# Tuning an antibody against a clostridial sulfurtransferase

The starting design is an antibody Fv, a pair of heavy and light variable domains, that sits mainly on surface loops of a rhodanese-related sulfurtransferase from Clostridium.

Starting design: VH: QVQLVQSGAEVKKPGSSVKVSCKASGGTFSNVAIHWVRQAPGQGLEWIGRIRVSNGYTRYNQKFKGRATITADKSTSTAYMELSSLRSEDTAVYYCARAGRKRGKVSIYWGQGTLVTVSS VL: QIQLTQSPSSLSASVGDRVTITCSASSSVDSIYWYQQKPGKAPKAWIYYASNLQSGVPSRFSGSGSGTDYTLTISSLQPEDFATYYCQQYVGGKATFGGGTKVEIK

Target: MLNIDILQDLYKKNKKCGLGTGIQIVTAEDGSWNVFIDLFNTDYEGKIFDPVDIHKSSNNWVRCFKENQIFKGFGGTENLEDILEIFNKWLNNREAQISKLAQQY

Numbering runs sequentially along each chain, not by an antibody scheme. Binder residues are marked heavy or light, and unmarked residues belong to the target.

Heavy R52 rests against N41 and T42 and, like heavy R59, forms a salt bridge with D43. Heavy R101 pairs with D38 and leans on F40. Light D30 pairs with K66, light Y49 covers N68 and Q69, and light residues 90 to 92 run along E45 and G46.

Every structure and outcome here comes from computational prediction, not from an experiment.

## Heavy V32Y and light D30F

Problem: Heavy V32 only grazes N41, while light D30 touches G46, pairs with K66 and hydrogen-bonds to Q69. What happens when both become aromatic?

Solution: Predicted affinity is lower, so the start remains the running best. The mutant has no reliable pose to inspect, though phenylalanine cannot form the aspartate's salt bridge.

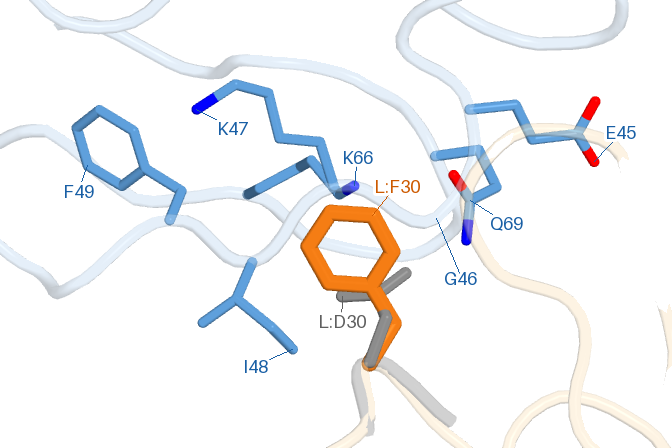
Light D30F overlaid on the earlier pose near G46, K66 and Q69, with the old side chain gray, the new one orange and target residues blue. In every panel, a dashed line is a polar contact in that particular model; the text goes by what most predictions agree on, which may be fewer bonds.

## Heavy R52Q and heavy R101K

Problem: Heavy R52 bonds to the N41 backbone and pairs with D43, and heavy R101 meets D38 and F40. How do glutamine and lysine compare?

Solution: The pair is predicted to strengthen binding and becomes the running best. Heavy Q52 gives up the salt bridge, keeps the N41 bond and reaches C17, while heavy K101 retains both partners. Heavy N55 and heavy Y57 now meet K13, and heavy V106 meets F40, although light G92 loses its backbone bond to E45. Smaller side chains may let neighboring loops settle closer.

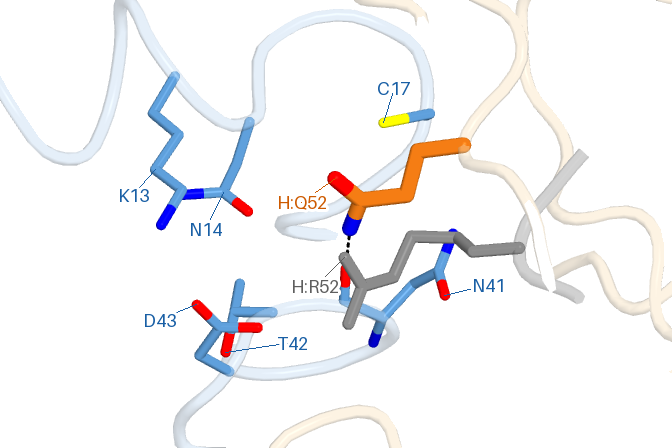
Heavy R52Q beside C17, N41, T42 and D43.

## Heavy Q52M and light D30L

Problem: Heavy Q52 contacts C17 and the N41 backbone, and light D30 engages K66 and Q69. What do nonpolar side chains of similar size do here?

Solution: Predicted binding is sharply reduced, and neither mutation is kept. No dependable pose emerges, but the loss of polar bonding groups is a plausible cause.

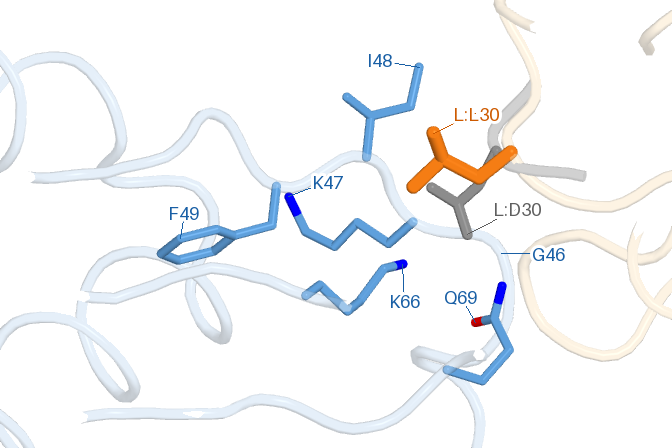
Light D30L overlaid on the earlier pose, near K66 and Q69.

## Heavy S30D and heavy S54D

Problem: Heavy S30 brushes K16 and C17, while heavy S54 touches C17 and bonds to the K15 backbone. What is the effect of two acids near these lysines?

Solution: Predicted binding is essentially unchanged, and the running best stands. Heavy D30 finds no stable partner, and heavy D54 lies against K16 and C17 without a salt bridge. Heavy N55 gains C17, but contacts with K13 and a backbone bond to D43 disappear, perhaps offsetting any benefit.

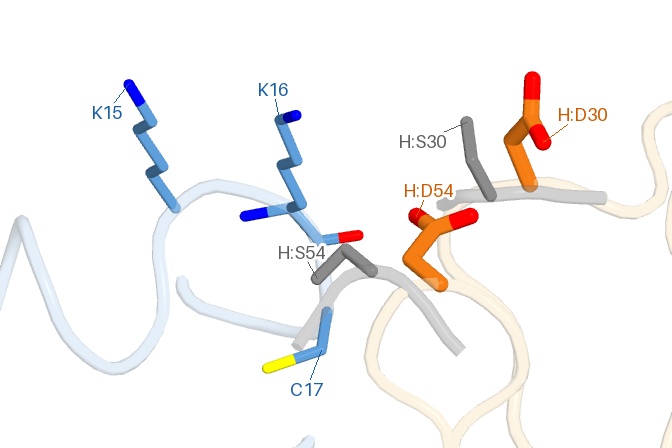
Heavy S54D and heavy S30D near K15, K16 and C17.

## Heavy Y57N and light D30N

Problem: Heavy Y57 rests on K13, and light D30 pairs with K66. How does asparagine fare at both sites?

Solution: The mutant scores far below the running best and is dropped. Its placement is uncertain. Asparagine has roughly aspartate's shape without its charge, which suggests that the K66 salt bridge matters, though losing the tyrosine may also contribute.

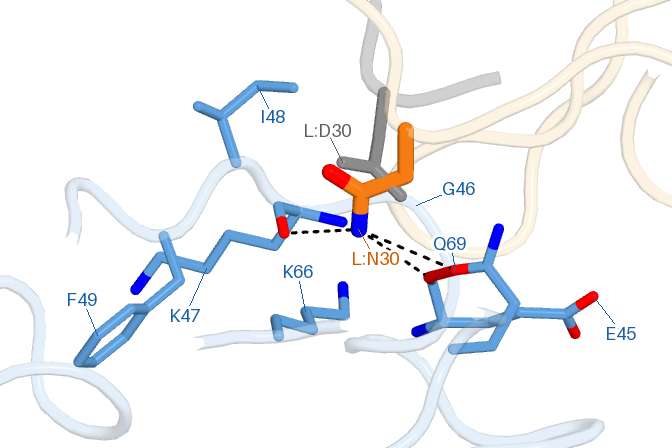
Light D30N among G46, I48, K66 and Q69.

## Heavy A33V and light Y90V

Problem: Heavy A33 scarcely reaches N41, and light Y90 lies against E45. What if one grows and the other shrinks to valine?

Solution: Predicted affinity is much higher, making this the running best. Heavy V33 packs against N41, and light V90 still contacts E45. Heavy R50 and the backbone of heavy A99 gain hydrogen bonds to N41, while light G92 loses one to D43. A snugger fit around N41 is a likely reason, but neither valine can be credited alone.

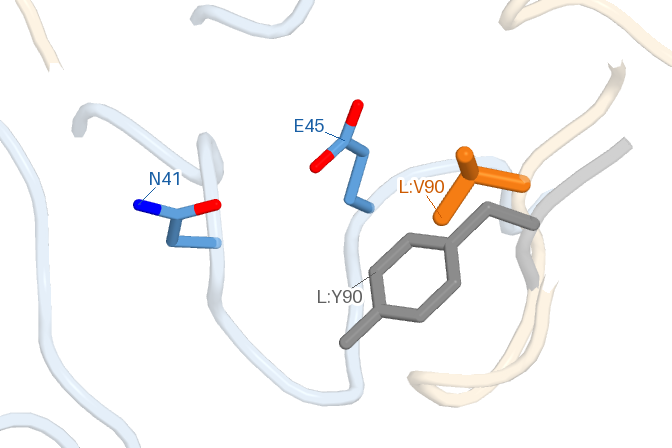
Light Y90V with N41 and E45.

## Heavy Y57Q and heavy G100E

Problem: Heavy Y57 now has no consistent partner, and heavy G100 skims F40 and N41. What do glutamine and glutamate bring?

Solution: The change is computed to be unfavorable and is discarded. Heavy Q57 bonds to D43 and heavy K101 to the N68 backbone, but heavy E100 hardly touches F40. Both recently gained bonds to N41 vanish, as does the bond from heavy S54 to K15. Replacing glycine may disturb the close fit around N41.

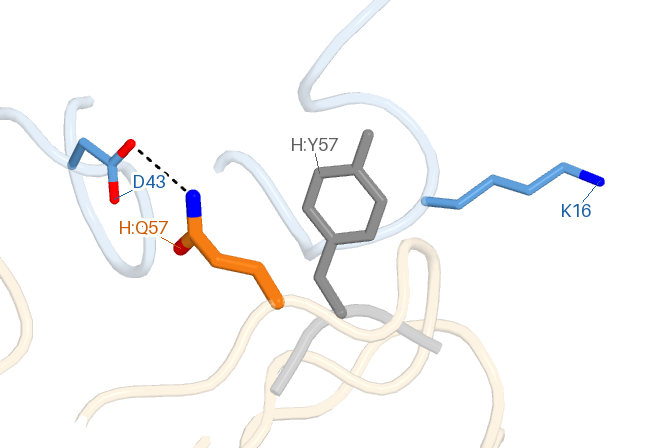
Heavy Y57Q with K16 and D43.

## Light N52I and light V91Y

Problem: Light N52 hydrogen-bonds to N68, and light V91 sits on G46. How do an isoleucine and a tyrosine alter the picture?

Solution: Predicted binding is improved, and both mutations join the running best. Light I52 loses the hydrogen bond, but light Y91 spans G46 and K47. Light S28 meets I48, light V29 meets G46, and light D30 trades its packing on G46 for a backbone bond. Broader coverage of this target loop probably outweighs the loss.

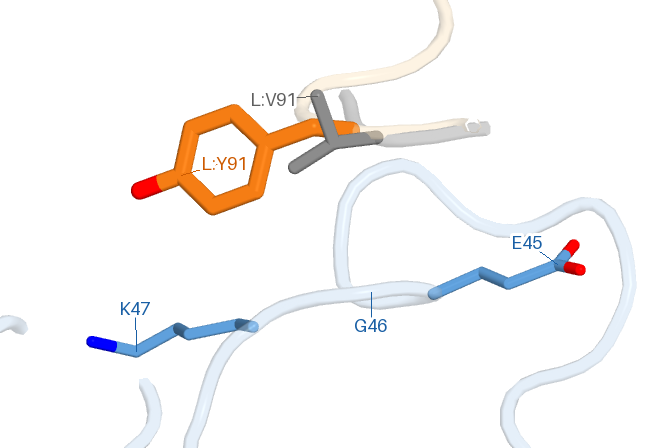
Light V91Y beside E45, G46 and K47.

## Heavy S54I and heavy K101W

Problem: Heavy S54 now bonds to the K16 backbone, while heavy K101 pairs with D38 and leans on F40. What follows from making both hydrophobic?

Solution: This is predicted to weaken binding, so the running best stays. The antibody adopts a different pose, with heavy W101 against F65, K72 and F74 and heavy I54 just reaching Q24. Losing the D38 salt bridge may help unseat the original arrangement.

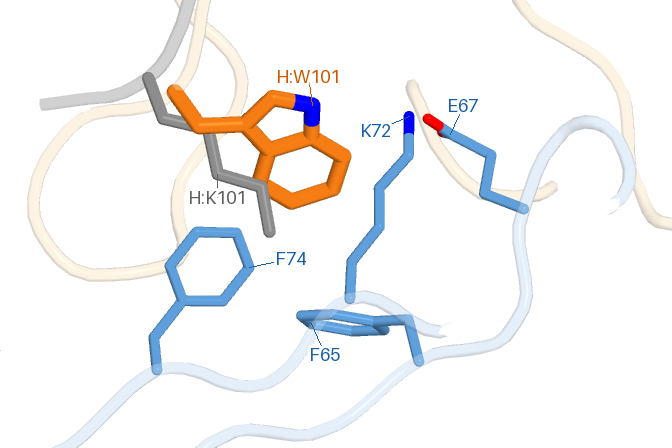
Heavy K101W near F65, K72 and F74, with the previous binder overlaid on the new pose.

## Heavy Y57E and light V29I

Problem: Heavy Y57 grazes D43, and light V29 rests on G46. What comes of an added acid and a slightly longer branch?

Solution: The mutant scores about level with the running best and is not adopted. Heavy E57 sits near D43 and heavy R59 near K13, both like-charge pairings. Light I29 only brushes G46 and I48, light D30 gains packing on G46, and heavy R50 loses its N41 bond. These contacts do not readily explain the tie.

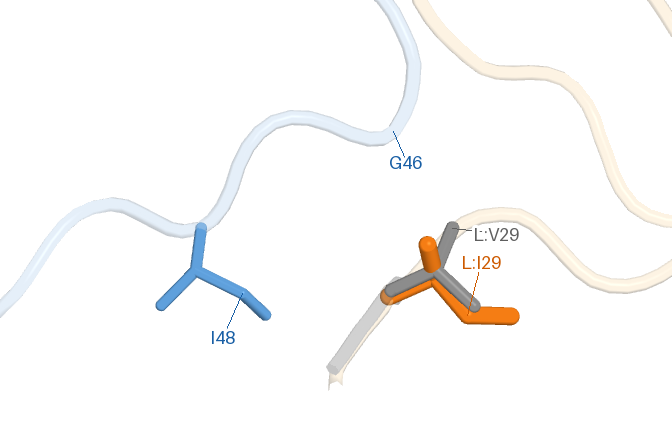
Light V29I beside G46 and I48.

## Heavy G100V and heavy K101P

Problem: Heavy G100 skims F40 and N41, and heavy K101 holds D38 and F40. How does their loop respond to valine and proline?

Solution: Predicted affinity is far lower, and the pair is set aside. No trustworthy pose results. Proline cannot pair with D38, and both mutations restrict the backbone, so charge and loop shape are each suspects.

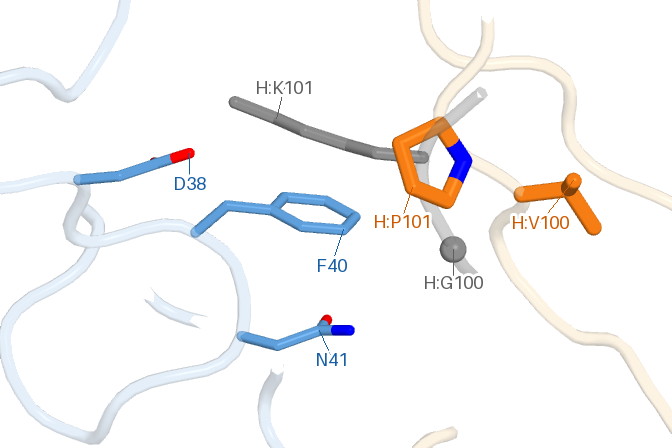
Heavy K101P and heavy G100V overlaid on the earlier pose, near D38, F40 and N41.

## Heavy S54G and heavy N55D

Problem: Heavy S54 bonds to the K16 backbone, and heavy N55 has no lasting contact. What if the first loses its side chain and the second gains a charge?

Solution: Predicted binding is about the same, so neither carries forward. Heavy G54 brushes K16 and C17, while heavy D55 settles against K16, possibly compensating for the missing bond.

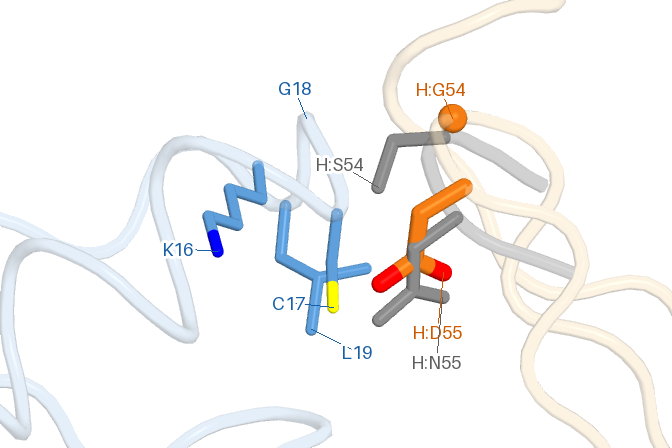
Heavy S54G and heavy N55D near K16 and C17.

## Heavy S54N and light G93Y

Problem: Heavy S54 has its K16 bond, and light G93 lightly touches T42 and D43. What do larger side chains do at these spots?

Solution: The mutant scores below the running best and is dropped. Heavy N54 contacts K16 without the bond, light Y93 lies on D43, and heavy R59 comes near the similarly positive K13. That repulsion also appears in an earlier tie, so the contacts leave the cause unclear.

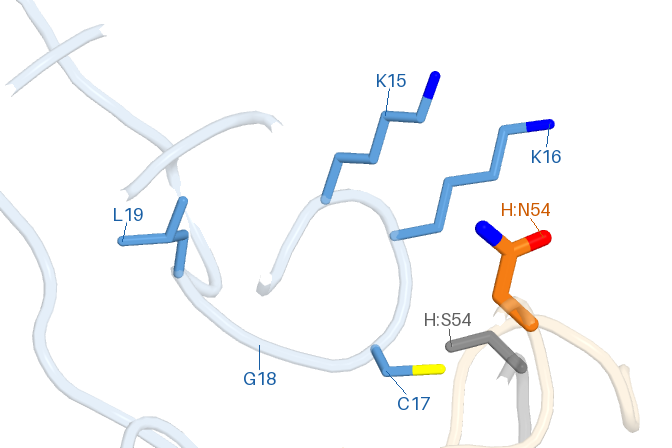
Heavy S54N beside K15, K16 and C17.

## Light V29T and light I52N

Problem: Light V29 rests on G46, and light I52 grazes N68. What results from adding a hydroxyl and restoring the original asparagine?

Solution: Predicted affinity holds roughly steady, and the running best is retained. Light T29 bonds to the G46 backbone and light N52 to N68, while light S31 loses its packing on Q69. New hydrogen bonds may gain little when they merely replace bonds to water.

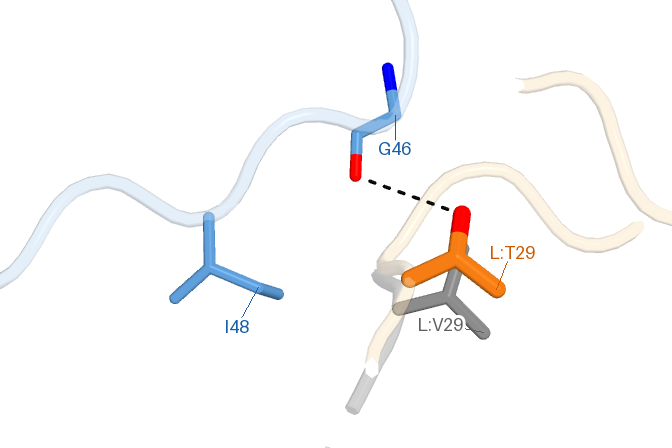
Light V29T beside G46 and I48.

## Heavy N55D and light V90Q

Problem: Heavy N55 lacks a regular partner, and light V90 touches E45. How do aspartate and glutamine compare?

Solution: The swap is computed to be about neutral and is not kept. Heavy D55 skirts K12 and K13, light Q90 still touches E45, and heavy Y57 gains a bond to D43. Light position 90 appears not to require valine specifically.

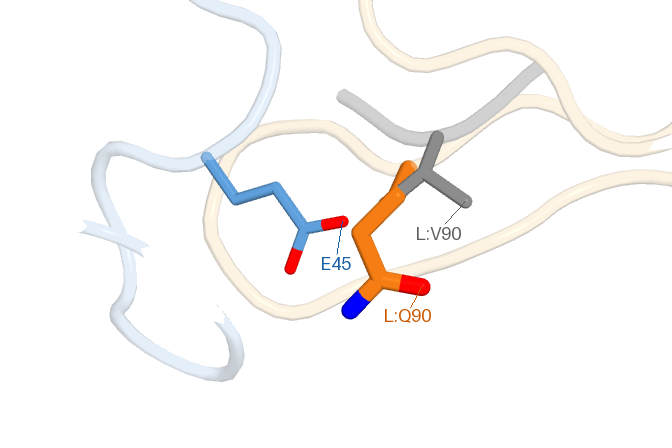
Light V90Q next to E45.

## Heavy S54Y and heavy N55W

Problem: Heavy S54 bonds to K16, while heavy N55 remains unengaged. What happens with two large rings?

Solution: Predicted binding is effectively unchanged, leaving the running best in place. Heavy Y54 lies against K15 and K16, and heavy W55 touches K15 and bonds to the K12 backbone. Extra contact with these flexible lysines seems to be worth little.

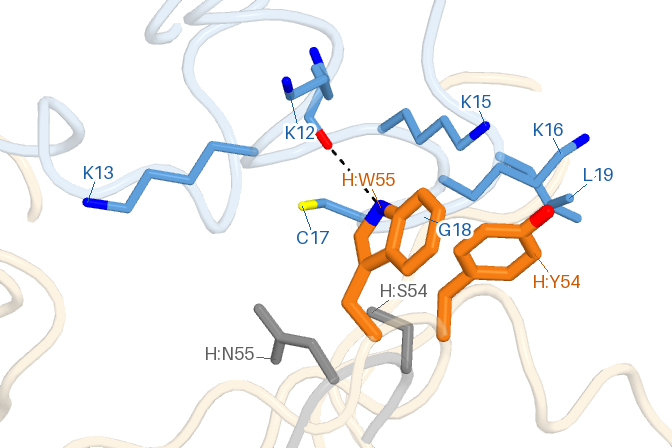
Heavy S54Y and heavy N55W near K12, K15 and K16.

## The design with heavy A33V, R52Q, R101K and light N52I, Y90V, V91Y

The best design overall combines these three pairs of mutations. Its predicted affinity is far higher than the start's, and its interface is modelled with confidence.

Final design: VH: QVQLVQSGAEVKKPGSSVKVSCKASGGTFSNVVIHWVRQAPGQGLEWIGRIQVSNGYTRYNQKFKGRATITADKSTSTAYMELSSLRSEDTAVYYCARAGKKRGKVSIYWGQGTLVTVSS VL: QIQLTQSPSSLSASVGDRVTITCSASSSVDSIYWYQQKPGKAPKAWIYYASILQSGVPSRFSGSGSGTDYTLTISSLQPEDFATYYCQQVYGGKATFGGGTKVEIK

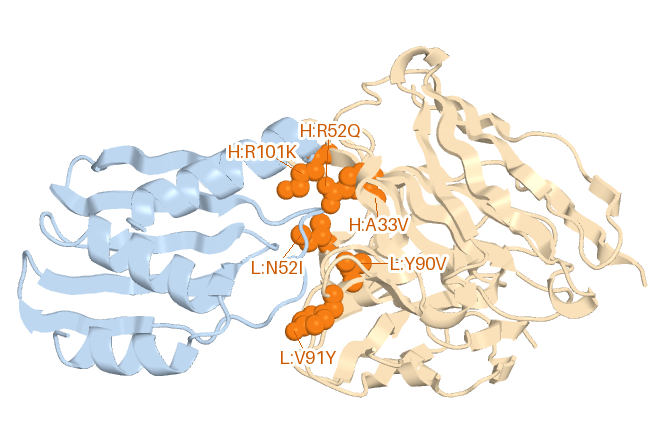
The final complex, with the target pale blue, the binder pale orange and side chains that differ from the start as orange spheres.

## What this target wants from a binder

The predictions favor a close fit around N41, with a compact valine at heavy 33 and hydrogen bonds from heavy R50 and the heavy A99 backbone. Nearby, a neutral glutamine at heavy 52 meets C17. They also favor matched charges: heavy K101 with D38, heavy R59 with D43 and light D30 with K66. F40 is covered by heavy K101 and heavy V106.

On the light chain, the favored arrangement follows the loop from E45 to I48. A medium-sized residue at light 90 touches E45, light S31 and light Y33 offer it hydroxyl groups, and an aromatic ring at light 91 spans G46 and K47. Light Y49 covers N68 and Q69.

Because mutations come in pairs, single-position lessons are inferences. Still, predicted binding falls in every mutant that replaces light D30, removes the positive charge at heavy 101, or enlarges heavy G100 or light G93, so the predictions argue against those changes. Heavy positions 54 and 55 accept varied side chains, but added bulk or negative charge there brings no predicted gain.